How does a small helical protein grip a surface that is part grease and part exposed backbone? This site on a putative GAF sensor protein from Verrucomicrobiota sets a helix rich in proline, valine and isoleucine beside loops that offer hydrogen bonds and charged lysines. Our 92-residue minibinder has to suit both. Every structure here, like every gain, loss or tie, is computed rather than measured.

The target sequence: MPLPSDLQSAVATGDLSTVLGAALIHFDCQAGTIHLLRDGVLKIAAHKNIPPPVVQIVETVPIGKGIAGLAAQRLEAVTICNLQTDNSGQAKPGAKATGMEGSLAVPMLAQGKLRGVIGIAKASAYDWPQAETDLLTQVAGALAERLPQE

The starting binder: NERAALMEAVRRVLKRNAGKERTVPIIALILKDTALEFYEEMGIKLSKRKKALIKRLAEEIFSFVGYFGFNIDNEEELHDLAMAIVDLVDKN

Here is the predicted structure of the unmutated complex.
């Protein structure tokens, strides 16, 4: 129920980059983004380890596009992982090679209202346990409550 | 001009790769070849170092195709990705 101290301390700062950095460390992820909902689209507000040319392209993300857009559309966690758990917990040789295959995005909800999306990514396939998905969702909710209204 | 040259490269590379399954290696190849064809269309010779940089940037970008939901078959999206590579190559 309470956040781990590292995540709690980061959320308490209210700084998006600090929260994203702490989440990447806590979940052993290599890249991530935070987008905020502005005028019906997602606007990038923090990012780590995204190639600079890509940042410019993904500055604005429509609802429904990519894992962040899907999390916003569905108001729930979205993963890119080997949900083919019948693969003995490891990707088969020649399985889907989509790059950041171990990715998770969760909506930032305050009182049921979407404020943004946190996304984090591993460079390899990862089947996100529900406990980790719930924890990042809890971080996202706590951060959403600290954002200015509007 | 540069926009026309890049759009021609986009169209040519997509046509050449029609019917191929869009695996990560094919996506990276499409990105790399679009940037390379742009420079060929402009009549610009690239050093080995710049060709290697293009290849590396294309590989870095394909790592995020799923994460951001890039549609490599959309001419505008491929144009934007290839332009981002070109811009970085021109700075270095």
């Amino acid at each position: 129920m309470p956040l781990p101290s590292d995540l709690q301390s980061a959320v308490a700062t209210g700084d998006l980059s600090t929260v994203l950095g702490a989440a990447l460390i806590h979940f052993d992820c290599q890249a991530g983004t935070i987008h905020l909902l502005r005028d019906g689209v997602l606007k990038i507000a923090a990012h780590k380890n995204i190639p600079p040319p890509v940042v410019q392209i993904v500055e604005t993300v429509p609802i429904g596009k990519g894992i962040a857009g899907l999390a916003a559309q569905r108001l729930e966690a979205v993963t890119i992982c080997n949900l083919q758990t019948d693969n003995s917990g490891q990707a088969k040789p020649g399985a889907k090679a989509t790059g950041m295959e171990g990715s998770l995005a969760v909506p930032m909800l305050a009182q049921g209202k979407l404020r943004g999306v946190i996304g984090i990514a591993k460079a390899s396939a990862y089947d996100w346990p529900q406990a980790e998905t719930d924890l990042l969702t809890q971080v996202a909710g706590a951060l959403a409550e600290r954002l200015p209204q509007e | 001009n540069e926009r026309a040259a890049l759009m021609e490269a986009v169209r040519r590379v997509l046509k050449r790769n029609a019917g191929k399954e869009r695996t990560v290696p094919i996506i990276a190849l499409i990105l790399k070849d679009t940037a390379l064809e742009f420079y060929e269309e402009m009549g610009i010779k690239l050093s080995k170092r710049k060709k290697a940089l293009i290849k590396r940037l294309a590989e870095e970008i394909f790592s995020f195709v799923g994460y951001f939901g890039f549609n490599i078959d959309n001419e505008e999206e491929l144009h934007d990705l290839a332009m981002a590579i070109v811009d970085l190559v021109d700075k270095n």

Each step mutates the incumbent, the best binder so far.

Does glutamate in place of Leu88, which rests against the target's Pro53 from binder helix 4, compromise binding? No, predicted binding strengthens, and the mutation is kept. Glutamate still lies against Pro53, so the contacts don't explain the gain, though its charged tip may suit the surrounding water better.

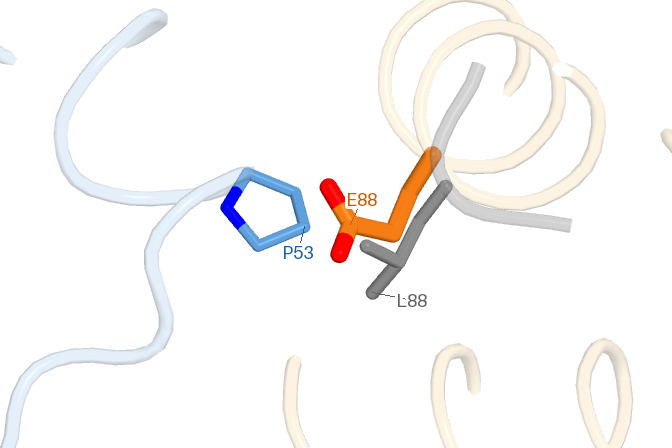
Glutamate (orange) in place of Leu88 (gray), beside the target's Pro53 (blue). The close-ups each come from a single predicted structure, whose polar contacts are dashed; some don't hold up in repeat predictions, and the text doesn't count them.

Can we put tyrosine in place of Ala84, a helix 4 residue touching the target's Pro53 and Ile57, without losing binding? No, predicted binding drops sharply. The ring meets target Pro51 and Pro53 but leaves Ile57, and the binder's Phe68 and Glu88 each lose a contact. It is probably too bulky here.

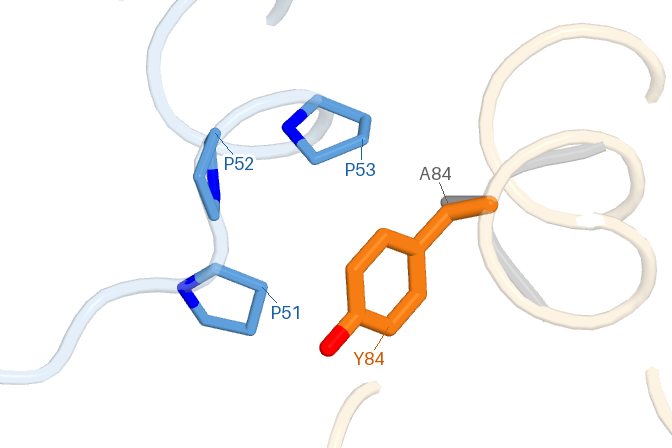
Tyrosine in place of Ala84 near target Pro51, Pro52 and Pro53, with the old binder overlaid on the new pose.

Could the smaller aspartate in place of that same Ala84 boost binding? No, it is predicted to reduce it. The binder shifts, and aspartate holds on to the target's Ile57 but not Pro53. A charge is likely costly against these nonpolar side chains, and alanine stays.

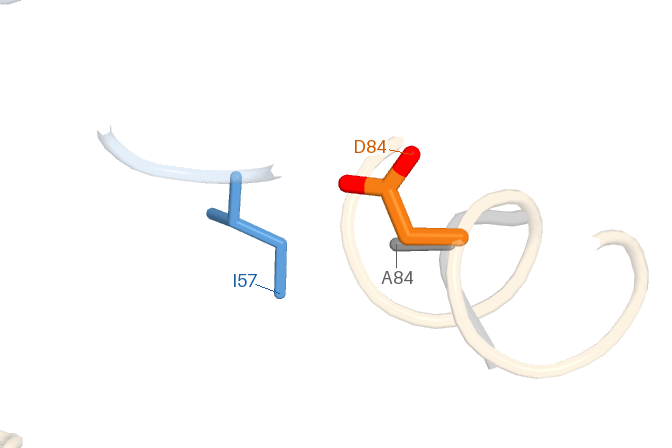
Aspartate in place of Ala84 near target Ile57, with the old binder overlaid on the new pose.

Is binding tighter or looser with serine in place of Phe64 and tryptophan in place of Ala84? Phe64, on helix 3, nestles among the target's Ala31, Ile50, Pro51 and Met100. The prediction is far looser, with no reliable bound arrangement to inspect. Losing the nestled ring, crowding position 84, or both could be responsible.

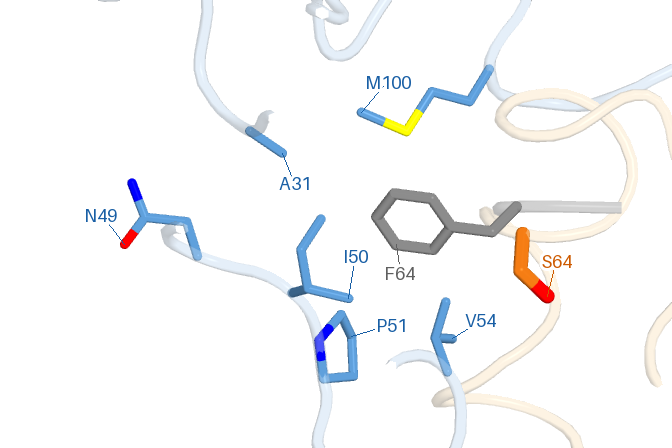
Serine in place of Phe64, with target Ala31, Ile50, Pro51 and Met100.

Is serine in place of Ile61, which leans on the target's Val54 from helix 3, a gain, a loss or neutral? It is a predicted gain, and joins the incumbent. Serine only grazes target Pro51, Pro53 and Val54, but the binder's Leu57 now reaches Pro53 and its Phe64 reaches Val54. Trimming one side chain may let its neighbors settle in.

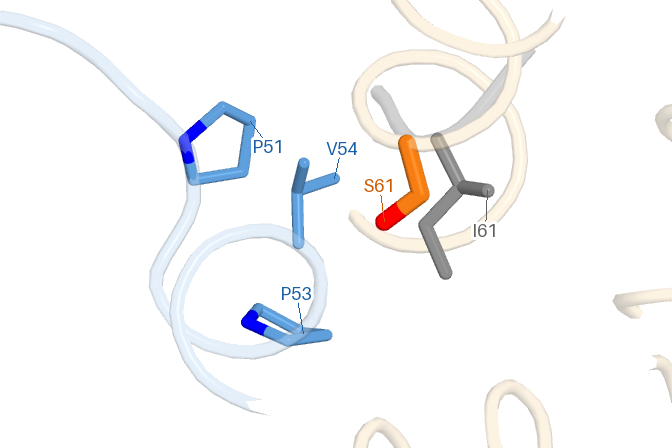
Serine in place of Ile61, with target Pro51, Pro53 and Val54.

Is binding enhanced by isoleucine in place of Phe70, a loop residue that now just brushes the target's Ile57? No, modelled binding is essentially unaltered, so phenylalanine stays. Isoleucine sits more firmly on Ile57, perhaps offset by contacts that the binder's Phe62 and Tyr67 lose.

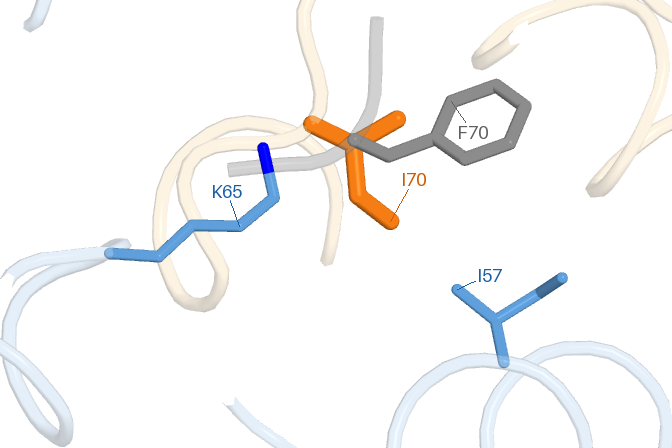
Isoleucine in place of Phe70, with target Ile57 and Lys65.

Do leucine in place of Asp80 and arginine in place of Ala84 compromise binding? On helix 4, Asp80 skims the target's Ile57, while Ala84 now touches its Pro53 and Gln56. Yes, predicted binding suffers badly. Both newcomers press on Ile57, while the binder's Phe64 loses target Val54. Earlier results at position 84 make arginine the suspect, but neither mutation is tested alone.

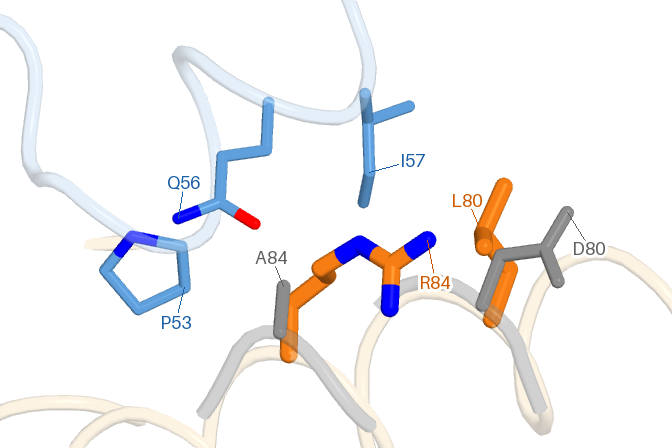
Arginine in place of Ala84 and leucine in place of Asp80, with target Pro53, Gln56 and Ile57.

Can we safely put leucine in place of Ser63, a helix 3 residue that touches the target's Met100 and shares a backbone hydrogen bond with it? Yes, binding is expected to hold steady, though a tie leaves the incumbent unchanged. Leucine preserves both interactions, plausibly because a backbone bond needs no particular side chain.

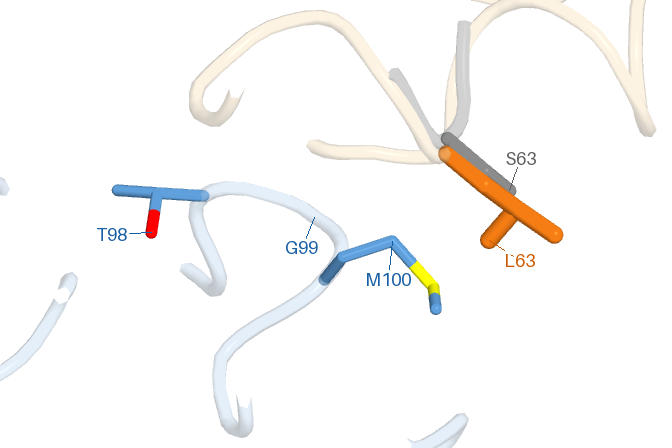
Leucine in place of Ser63, with target Thr98, Gly99 and Met100.

Could alanine in place of Phe62, which lies against the target's Thr98 from helix 3, boost binding? Yes, computed binding improves, and the mutation is carried forward. Alanine makes no lasting target contact, but the binder's Phe70 regains target Val54 and Val58 as other contacts rearrange. Removing the ring may help the binder seat itself.

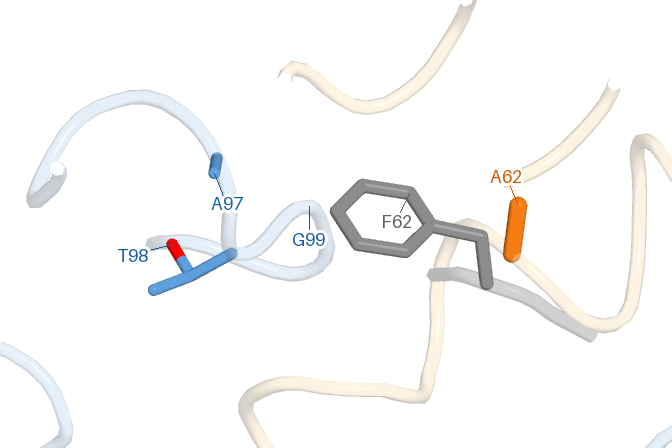
Alanine in place of Phe62, with target Ala97, Thr98 and Gly99.

On this new incumbent, where Ser63 still bonds to the backbone of target Met100, does leucine in place of Ser63 make binding tighter or looser? Neither: predicted affinity is about the same, and serine stays. Leucine only brushes target Gly99 and Met100, and the binder's Tyr67 loses a hydrogen bond to target Thr33, apparently at little cost.

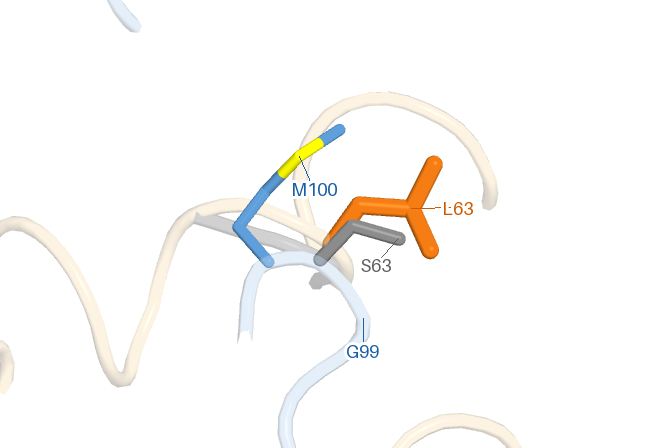
Leucine in place of Ser63, with target Gly99 and Met100.

Is valine in place of both Ile26 (helix 2) and Ala82 (helix 4), neither in steady contact with the target, a gain, a loss or neutral? The prediction is neutral, and the pair is set aside. The valines also stay off the interface, which probably explains the tie.

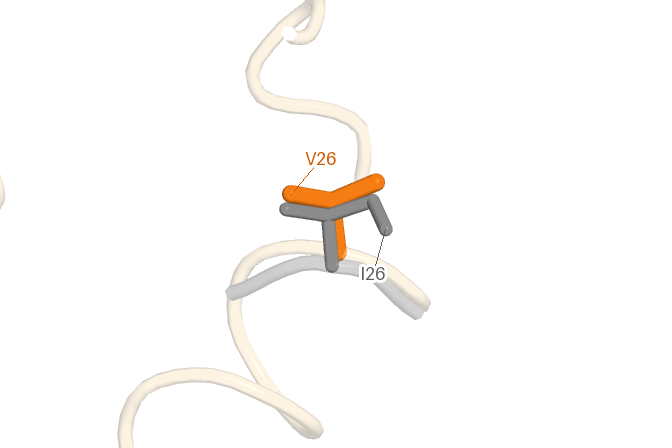
Valine in place of Ile26, with no target residue near enough to draw.

Is binding enhanced by alanine in place of Ser63, the backbone partner of target Met100? No, computed binding hardly moves, and the incumbent stands. Alanine's backbone bonds to both Gly99 and Met100 of the target, suggesting that the serine hydroxyl is dispensable.

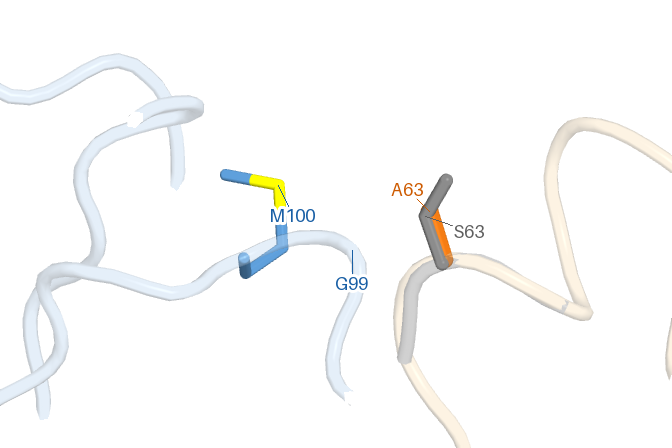
Alanine in place of Ser63, with target Gly99 and Met100.

Does arginine in place of Phe70, whose ring now covers the target's Val54, Ile57 and Val58, compromise binding? Yes, predicted binding weakens. Arginine leaves that patch and makes only glancing contact with target Lys65, Gly66 and Leu70. Since isoleucine is tolerated in an earlier step, the position seems to need hydrophobicity more than a ring.

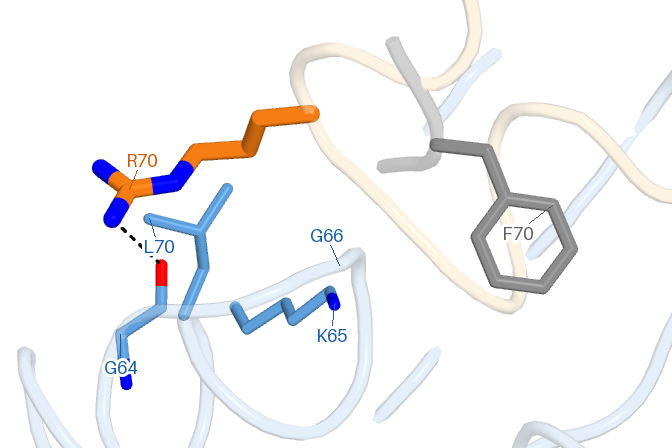
Arginine in place of Phe70 near target Lys65, Gly66 and Leu70, with the old binder overlaid on the new pose.

Can we use serine in place of Val24 and glutamine in place of Asn92 without losing binding? Val24, on helix 2, touches the target's Thr98, while the terminal Asn92 has no steady partner there. Yes, modelled binding stays level, and neither is kept. Serine retains Thr98 and adds a backbone hydrogen bond to target Ala97, to no evident benefit. Glutamine remains off the interface.

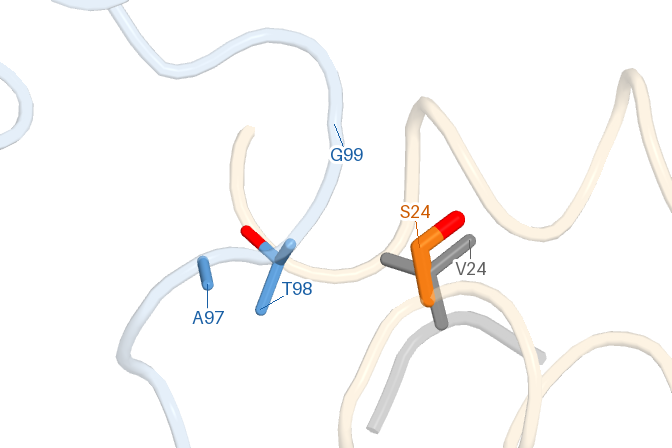
Serine in place of Val24, with target Ala97, Thr98 and Gly99.

Could leucine in place of Ser63, together with glutamine in place of Tyr67, boost binding? Ser63 bonds to target Met100. Tyr67, a turn along helix 3, hydrogen-bonds to the target's Thr33 and Ile67 backbone and fits against its Ile67, Ser103 and Ala121. Yes, predicted binding improves, and both mutations enter the incumbent.

Glutamine keeps the backbone bond, gives up Thr33 and hydrogen-bonds to Ser103. Leucine rests on target Gly99 and makes backbone bonds with it and Met100. Leucine alone is neutral on the same incumbent, which points to glutamine, perhaps a better partner for Ser103, although the gain may require both.

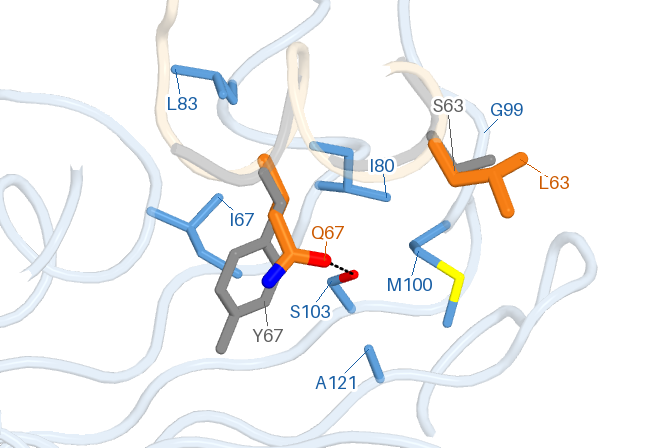
Glutamine in place of Tyr67 and leucine in place of Ser63, with target Ile67, Gly99, Met100, Ser103 and Ala121.

Is binding tighter or looser with tyrosine in place of Phe68, the helix 3 ring on the target's Val54 and Val58? Neither: expected affinity roughly matches the incumbent's, so phenylalanine stays. Tyrosine touches the same valines, and its hydroxyl seems to add little.

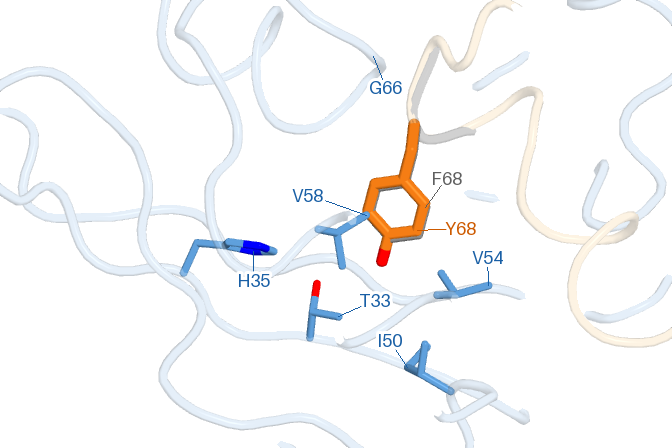
Tyrosine in place of Phe68, with target Thr33, His35, Val54 and Val58.

The best design overall carries Ser61, Ala62, Leu63, Gln67 and Glu88. Its interface is modelled with confidence, and it is predicted to bind far better than the start.

Its sequence: NERAALMEAVRRVLKRNAGKERTVPIIALILKDTALEFYEEMGIKLSKRKKALIKRLAEESALFVGQFGFNIDNEEELHDLAMAIVDEVDKN

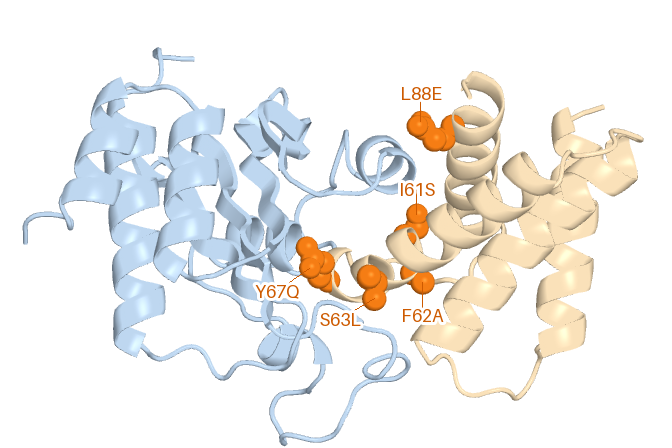
The final complex, with the target pale blue, the binder pale orange and the mutated side chains as orange spheres.

So what does this target want? The predictions favor hydrophobic cover for its stretch from Ile50 to Val58, supplied by the binder's Leu57, Phe64, Phe68, Phe70, Leu81 and Ile85. Tyrosine also serves at 68, and isoleucine at 70. They favor small side chains at binder positions 61, 62 and 84, and glutamate over leucine at 88.

The polar part of the modelled grip comes from the binder's backbone at 63, 67 and 69, its Glu21 and Glu77 pairing with target Lys96 and Lys65, and its Asp87 bonding to target Gln56. Position 63 accepts serine, alanine or leucine, and glutamine is favored at 67, at least alongside Leu63. The things to avoid, by these predictions, are bulk or charge at 84, arginine at 70 and, less certainly, giving up the ring at 64.